Student: What surface of the target does this binder cover?

Tutor: The target is a HIT family protein from Paenibacillaceae, and the binder, a nanobody, lies across a patch of helix, strand and loop that mixes charged and hydrophobic side chains. The structures and binding effects are all computed, not measured, and may be mistaken.

Student: Here are the sequences, each numbered sequentially, without an antibody numbering scheme.

Target: MNPNNCFYCTEEYKDYMKEVAILAHSRVYLNNEQEYPGRCYVVLDIHKTELFQLDDEKLAGYMKDVAKVAQAIQHVFSPDKINYAVYGDIDSHIHFHLVPKTRAGKMWGWPFELTGEEGKKKFLTEEQYQSIIDKLKAHL

Starting binder: QVQLVETGGGLVQPGGSLRLSCTASGFTFSKKLMTWYRQAPGKQRELVAVISAIDGSPNYTDSVRGRFTISRDNTKNMVYLQMNSLKPEDTAVYYCNVGVSDSWGQGTQVTVSS

The two are predicted to dock like this:
């Protein structure tokens, strides 16, 4: 995927997620859809499409950013576990999904699943999004 | 071919100010997110600030928020970084970048020391 058509490089993501912060090697977003409360994306700052394209120092720095965001999510949402996932079939620009889960919640013990059904999607008010963003930023 | 030219660096006392400029060519500037990075000696290049092409909204790393201001002028294909209340830890080579690409200019040196 070249940068001119990339979801993250062309800023198409603005319709689907809220800006939380920028870190040394990444941009951090809160997903608009919140079936998993606190679900965030940690998007690599540069356009690379495979982890092996990063030199050792860049890779380590990026993973430290991922860990910082996970820790912020832990402080704000107190999940029982955070799932970390990288796909890239559609949007190949490297990004991590950070998916907080609870033992009594969806897909415990299994990979997380994004519902396609409209009635199961969960959207918040702008005030609720801003409150979450402020709390996450306080721990970044 | 993308070309990025950073200017405006220099030696300044702690608490001082500098304004960095970046001239960009070889792409459609008005449609590209623009960024500033910095690289201190012995460290990796790191994000400092970004500015959206869509709505002009800026964002900053926590270490510079409230002290630095990123802006852009689409008529001149320029991006700027106003740096106020400079600290010794701001000493670095500063680079602008187009979107989130891996193309770099030569940078401009900022040195904050008494």
């Amino acid at each position: 995927m070249n940068p001119n058509n990339c979801f993250y490089c062309t800023e198409e993501y603005k319709d689907y997620m809220k800006e939380v912060a920028i870190l040394a090697h990444s941009r951090v977003y809160l997903n608009n859809e919140q079936e998993y409360p606190g679900r965030c994306y940690v998007v690599l700052d540069i356009h690379k499409t495979e982890l092996f394209q990063l030199d050792d120092e860049k890779l380590a720095g990026y993973m430290k950013d991922v860990a910082k965001v996970a820790q912020a999510i832990q402080h704000v949402f107190s999940p029982d576990k955070i799932n970390y996932a990288v796909y890239g079939d559609i949007d190949s620009h490297i990004h991590f999904h950070l998916v907080p889960k609870t033992r009594a919640g969806k897909m415990w013990g299994w990979p997380f699943e994004l519902t396609g059904e409209e009635g199961k999607k969960k959207f918040l008010t702008e005030e609720q999004y801003q409150s979450i963003i402020d709390k996450l930023k306080a721990h970044l | 071919q993308v070309q990025l030219v950073e200017t405006g660096g220099g030696l300044v006392q702690p608490g001082g100010s500098l304004r960095l400029s970046c001239t960009a060519s070889g792409f459609t500037f008005s449609k590209k997110l623009m960024t500033w990075y910095r690289q201190a000696p012995g460290k990796q290049r790191e994000l400092v600030a970004v500015i959206s092409a869509i709505d002009g909204s800026p964002n900053y790393t926590d270490s510079v928020r409230g002290r630095f201001t990123i802006s852009r002028d689409n008529t001149k294909n320029m991006v700027y970084l106003q740096m106020n209340s400079l600290k010794p830890e701001d000493t670095a080579v500063y680079y602008c970048n187009v979107g989130v690409s891996d193309s770099w200019g030569q940078g401009t040196q900022v040195t904050v020391s008494s």

Where do they meet?

Tutor: The binder's CDR1 and CDR2 loops gather around target Glu11, with CDR2 also reaching Lys14 and Ile22. CDR3 meets target Cys9 and Lys48, while the framework covers target Ala24, His25 and Asp45.

Student: Does Lys32Asp with Ser52Ala reduce binding to the target?

Tutor: Yes, predicted binding falls sharply. Binder Lys32 in CDR1 hydrogen-bonds to target Asn4, and Ser52 in CDR2 to target Glu11. The variant cannot be placed reliably on the target. Reversing the charge or removing the hydroxyl could be responsible, and neither replacement is kept.

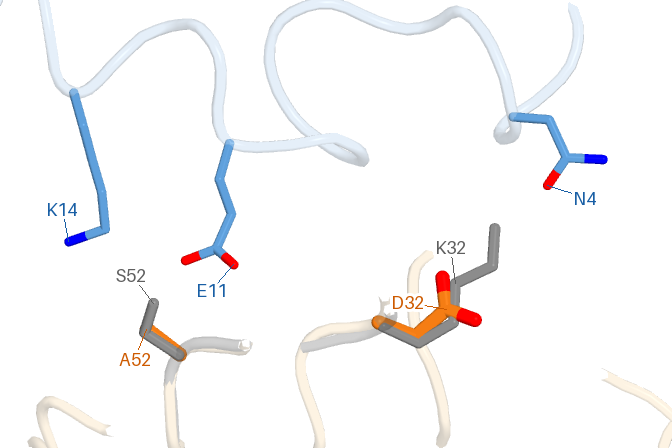
Lys32Asp and Ser52Ala are overlaid on the earlier pose near target Asn4, Glu11 and Lys14, with old side chains gray, new ones orange and target residues blue. Each close-up shows one of several predicted models, with close polar atoms joined by dashes; a bond that most other predictions lack is treated as absent in the text.

Student: Is Ser52Gly with Asp55Ile bad news for binding?

Tutor: Yes, the prediction is very bad news. Glycine lacks the hydroxyl that bonds to target Glu11, and isoleucine removes a negative charge from CDR2 near target Lys14. No dependable binding arrangement emerges, and the two effects cannot be separated.

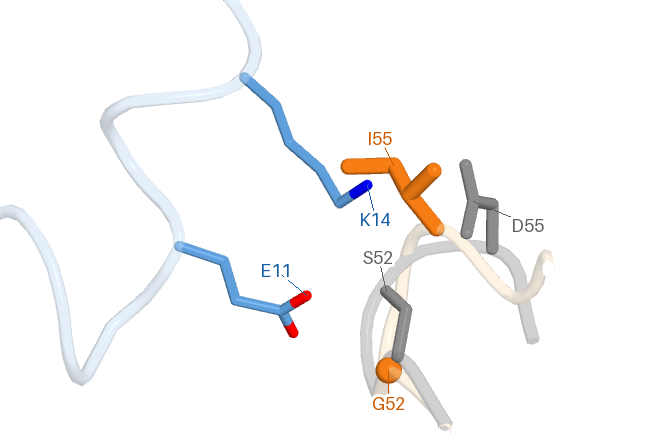
Ser52Gly and Asp55Ile are overlaid on the earlier pose beside target Glu11 and Lys14.

Student: Does Ile54Lys with Asn59Ser push affinity up or down?

Tutor: Up, by prediction. In CDR2, Lys54 keeps isoleucine's contacts with target Glu11 and Lys14 and adds a backbone hydrogen bond to Glu11. Binder Ser59 still rests against target Ile22 and gains a hydrogen bond to Glu19. Either new bond may help, and both replacements carry forward into the best design so far.

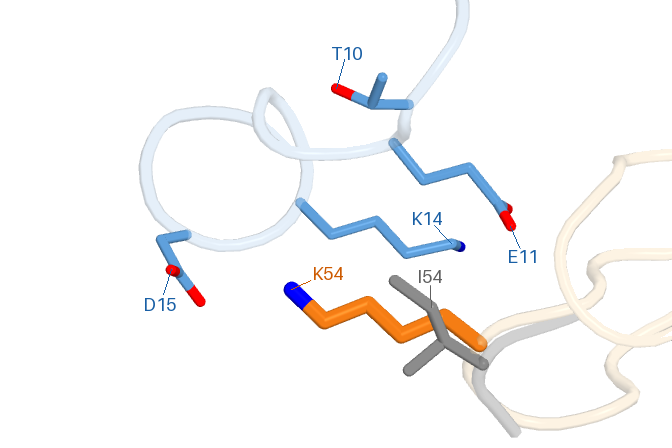
Ile54Lys is shown with target Thr10, Glu11, Lys14 and Asp15.

Student: How does Ala53Gly change affinity for the target?

Tutor: It probably leaves it unchanged, the prediction suggests. This CDR2 residue bonds to target Glu11 through its backbone, which glycine does too, so the methyl group seems dispensable. With no clear gain, alanine stays.

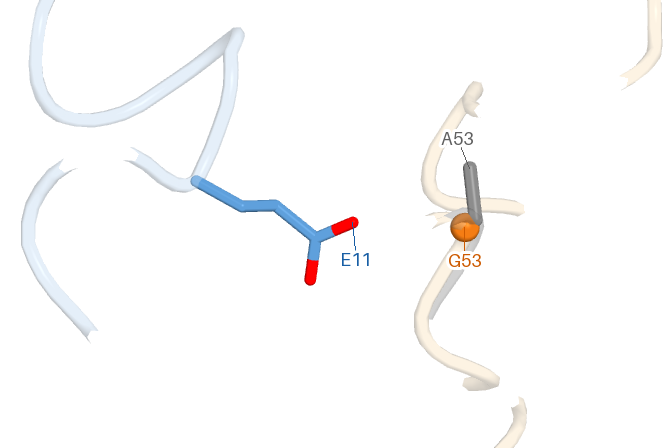
Ala53Gly is shown beside target Glu11.

Student: True or false: the Leu33Asn variant would outperform the best design so far in binding.

Tutor: False, it is predicted to underperform badly. Binder Leu33 in CDR1 lies against target Glu11, and with asparagine the binder finds no convincing placement. A shorter, polar side chain may be unable to supply leucine's close fit.

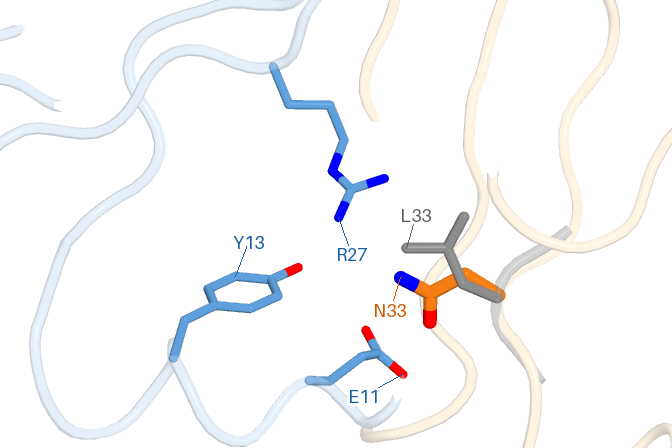
Leu33Asn is overlaid on the earlier pose near target Glu11, Tyr13 and Arg27.

Student: With Leu33Lys instead, would the binder hold on more firmly?

Tutor: No, much less firmly in the model. Lysine might look like a partner for target Glu11, but no trustworthy complex appears. Leucine's branched, hydrophobic shape may matter more here than an opposite charge.

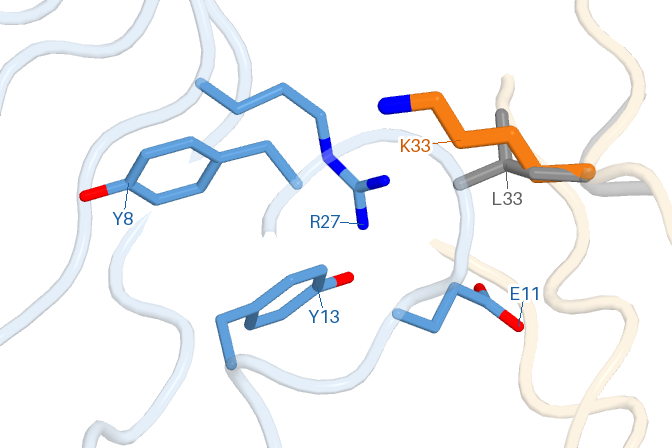
Leu33Lys is shown with target Tyr8, Glu11, Tyr13 and Arg27.

Student: Does Ser52Arg reduce binding?

Tutor: Yes, it greatly reduces predicted binding, and the binder's position becomes uncertain. Serine bonds to target Glu11 with a very short side chain. Arginine could pair with glutamate in principle, but is probably too long for this spot.

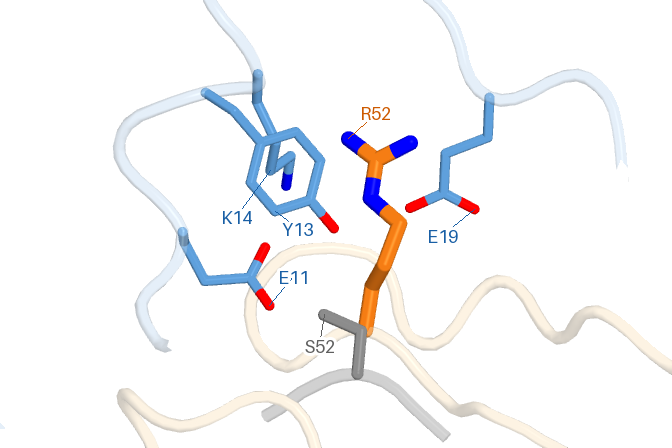
Ser52Arg is shown with target Glu11, Tyr13, Lys14 and Glu19.

Student: Is Lys54Arg with Asp55Glu bad news for the binder's grip?

Tutor: Yes, the expected grip is far weaker. In the best design so far, Lys54 contacts target Glu11 and Lys14, and binder Asp55 forms a salt bridge with that Lys14. Both charges survive, yet the variant has no reliable fit, suggesting that length or shape matters at one or both positions.

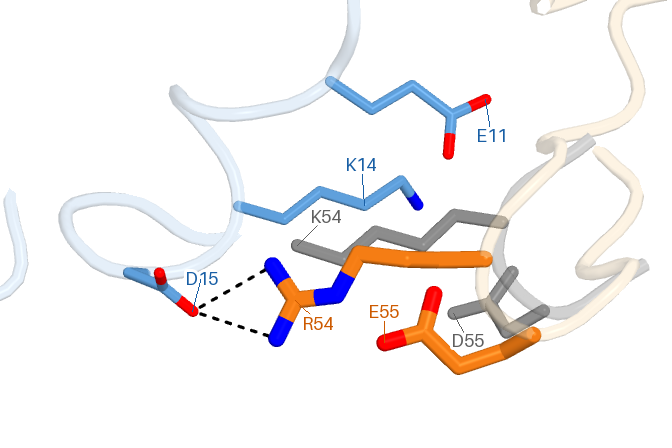
Lys54Arg and Asp55Glu are shown with target Glu11, Lys14 and Asp15.

Student: In your view, does Gly99Arg push affinity up or down?

Tutor: Down, and the predicted drop is large. Gly99 in CDR3 only grazes target Asp45 and Ile46. Arginine bonds to the backbone of target Tyr8 and makes a backbone-to-backbone bond with His47, while binder Val100 loses its contact with that histidine. These contacts do not readily explain so large a loss.

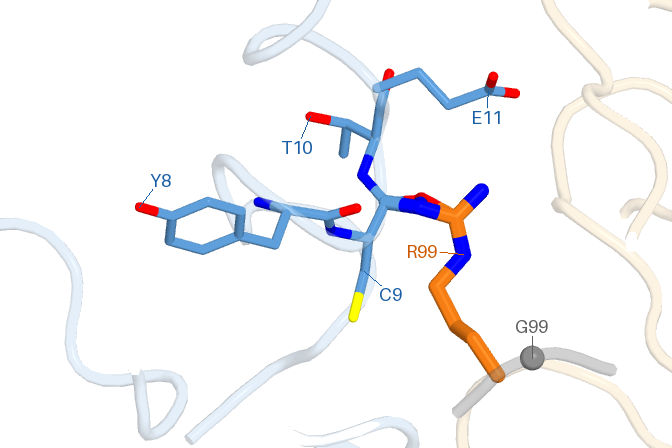
Gly99Arg is shown with target Tyr8, Cys9, Thr10 and Glu11.

Student: How does Val100Leu change affinity?

Tutor: It probably raises it, according to the model. Valine in CDR3 touches target Pro3, Cys9 and His47. Leucine nestles against target Cys9, Asp45, Ile46 and His93, and its backbone bonds to that of His47. Binder Asp102 also gains contact with target Ile46 and Lys48. The longer hydrophobic side chain seems to fill this space better, and it carries forward.

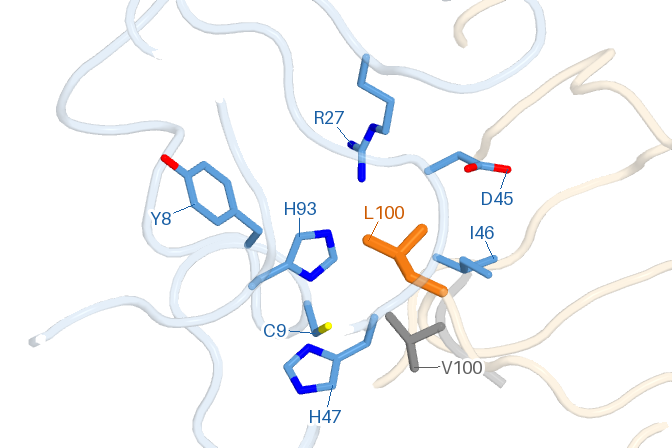
Val100Leu is shown with target Tyr8, Cys9, Arg27, Asp45, Ile46, His47 and His93.

Student: True or false: adding Leu33His would outperform this new best design so far.

Tutor: False, it is expected to bind less well. Histidine keeps the contact with target Glu11 and adds Cys9, but binder Asp102 loses touch with target Ile46. A flat ring may fit less comfortably than leucine despite reaching further.

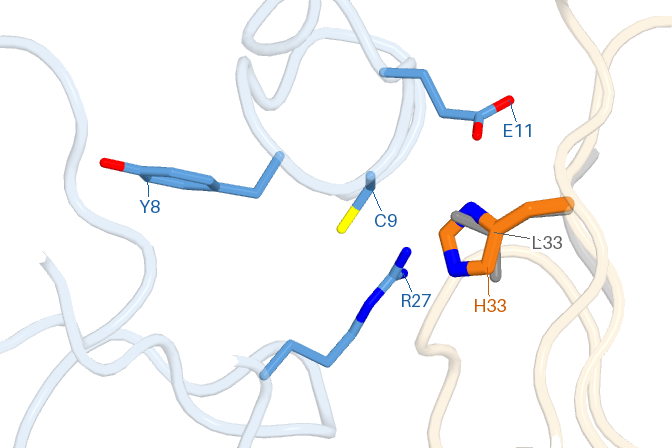
Leu33His is shown with target Tyr8, Cys9, Glu11 and Arg27.

Student: With Leu100Val and Asp102Thr together, would the binder hold on more firmly?

Tutor: No, far less firmly, as computed. Valine retreats to target Pro3 and Cys9, losing the backbone bond to His47. Threonine only brushes target Lys48, where aspartate makes a salt bridge. Undoing the leucine probably costs something, and threonine may add to that.

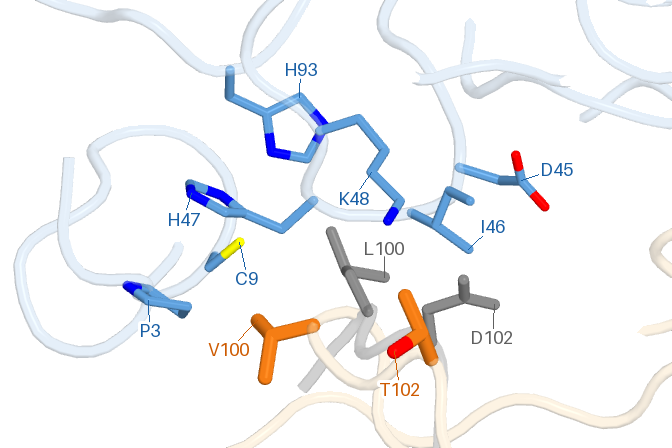
Leu100Val and Asp102Thr are shown with target Pro3, Cys9, Asp45, Ile46, His47, Lys48 and His93.

Student: Does Asp102Gln alone reduce binding?

Tutor: Yes, it reduces predicted binding. Glutamine still lies against target Ile46 and Lys48 but, being neutral, forms no salt bridge. Framework Gln44 also loses its hydrogen bond to target His25. The missing negative charge may contribute, though this does not show that the bridge itself is essential.

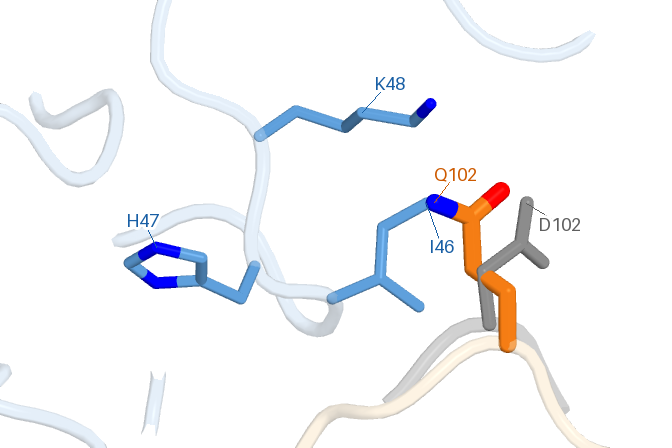
Asp102Gln is shown with target Ile46, His47 and Lys48.

Student: Is Ser52Gly with Ser101Met bad news for binding?

Tutor: Yes, the modelled loss is large. Gly52 gives up the hydrogen bond to target Glu11, and binder Lys54 no longer presses against that glutamate. In CDR3, Met101 reaches target Pro3, whereas serine skims Ile46. The lost hydroxyl at 52 is a plausible cause, but methionine may share the blame.

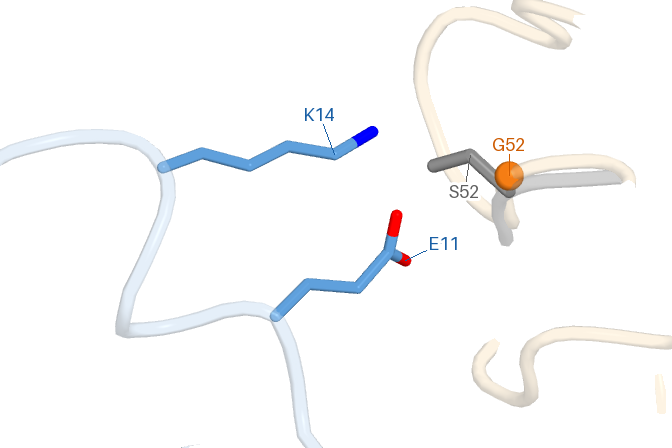
Ser52Gly is shown beside target Glu11 and Lys14.

Student: Which way does Ser101Ala with Asp102Glu push affinity?

Tutor: Neither direction, it seems from the prediction. Ala101 settles against target Ile46, while Glu102 loses the salt bridge and has no lasting target contact. Binder Leu100 trades target Cys9 and Ile46 for Pro3, and the backbone bond to target His47 passes to binder Gly99. Gains may offset losses as CDR3 adjusts. Neither replacement is kept.

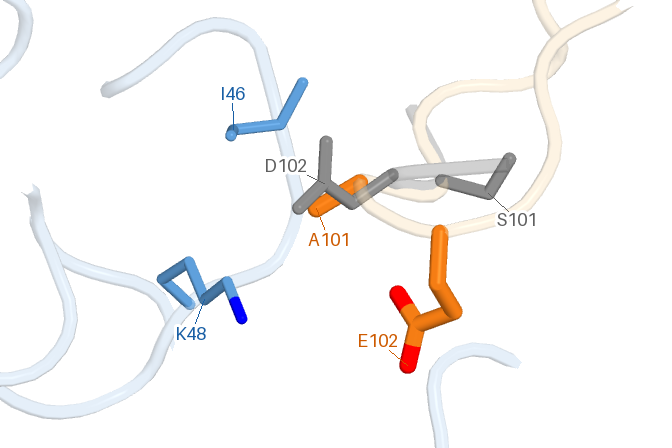
Ser101Ala and Asp102Glu are shown with target Ile46 and Lys48.

Student: How does Leu33Phe change affinity?

Tutor: It probably lowers it, with a steep predicted fall. The ring touches target Cys9 as well as Glu11, but binder Gln44 and Leu100 lose their hydrogen bonds to target His25 and His47, and binder Leu47 loses its snug contact with target Ala24. Extra bulk may nudge the whole binder out of place.

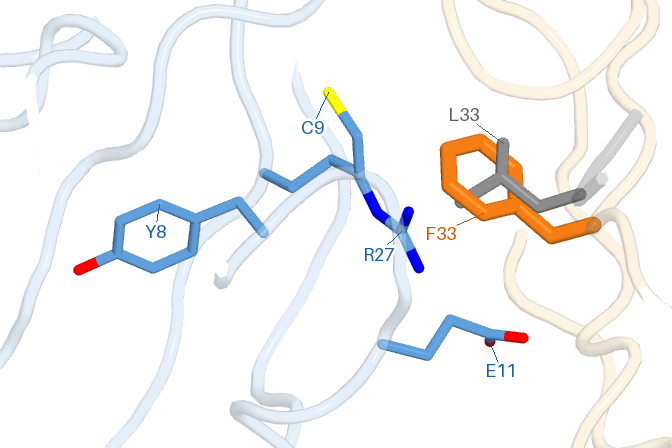
Leu33Phe is shown with target Tyr8, Cys9, Glu11 and Arg27.

Student: True or false: Ser52Thr with Asp102Asn would outperform the best design so far.

Tutor: False, its computed binding is far poorer. Thr52 touches target Glu11 but hydrogen-bonds to Lys14 instead, and Asn102 lets go of target Ile46 and Lys48. Binder Lys54 and Leu100 also lose close contact with target Glu11 and Cys9, respectively. Both replacements look mild, and either could be costly.

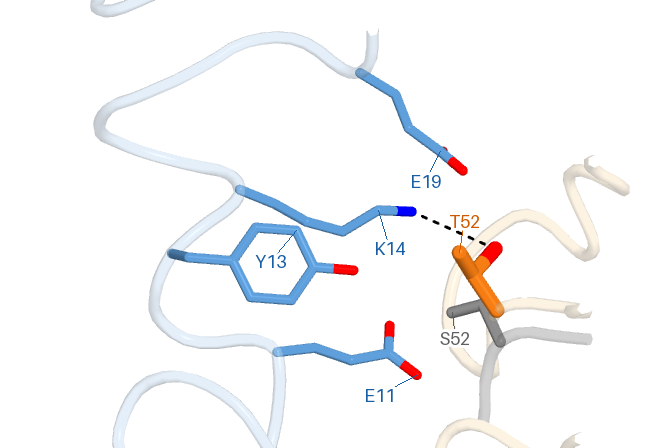
Ser52Thr is shown with target Glu11, Tyr13, Lys14 and Glu19.

Student: With Ser52Gln and Ser59Arg, would the binder hold the target more firmly?

Tutor: No, it is predicted to hold much less firmly, with no credible placement. The two serines bond to target Glu11 and Glu19, and longer side chains may crowd either site.

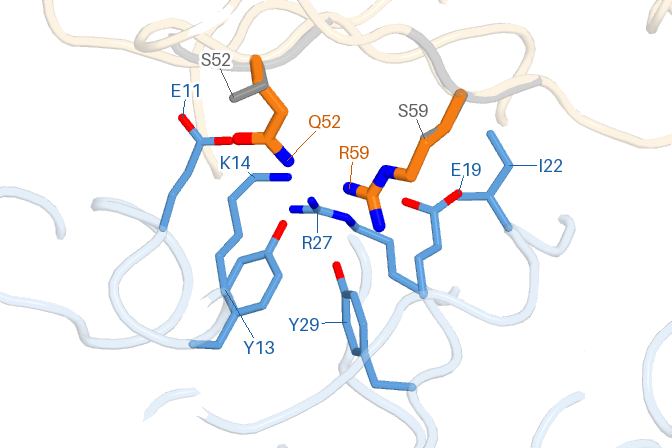
Ser52Gln and Ser59Arg are overlaid on the earlier pose near target Glu11, Tyr13, Lys14, Glu19, Ile22, Arg27 and Tyr29.

Student: Which design comes out best overall?

Tutor: The one carrying Ile54Lys, Asn59Ser and Val100Leu. It is predicted to bind better than the start, and its interface is modelled with confidence.

Final binder: QVQLVETGGGLVQPGGSLRLSCTASGFTFSKKLMTWYRQAPGKQRELVAVISAKDGSPSYTDSVRGRFTISRDNTKNMVYLQMNSLKPEDTAVYYCNVGLSDSWGQGTQVTVSS

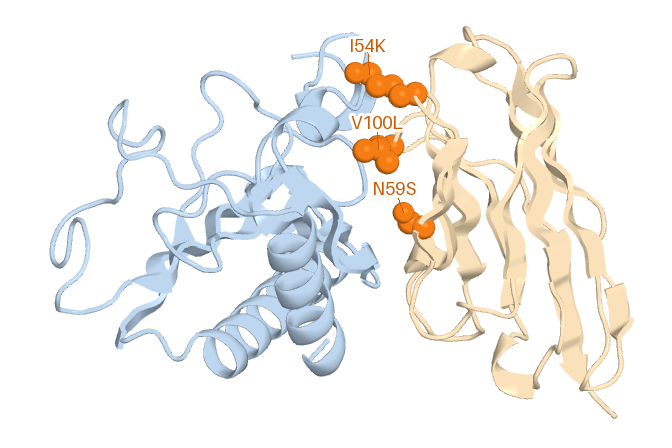
The whole final complex shows the target in pale blue and the binder in pale orange, with side chains that differ from the start as orange spheres.

Student: So what does this target want from a binder?

Tutor: The predictions favor a close fit around target Glu11, with leucine at binder position 33 and a small hydrogen-bonding serine at 52. They favor Lys54 and Ser59 as a pair, bonding to target Glu11 and Glu19, with binder Asp55 facing target Lys14. Binder position 53 accepts alanine or glycine.

In CDR3, they favor hydrophobic leucine at 100, reaching target Ile46 and His93. An acidic residue at binder 102 seems preferable, although the salt bridge to target Lys48 can be spared when glutamate comes with Ala101. Framework Tyr37, Gln44 and Leu47 cover target Asp45, His25 and Ala24, but no replacement tests them.

The things to avoid are rings, asparagine or lysine at binder 33, arginine at 52 or 99, and lengthening 54 and 55 together. On this surface, a well-fitting side chain appears to count for more than an added contact or a tempting opposite charge.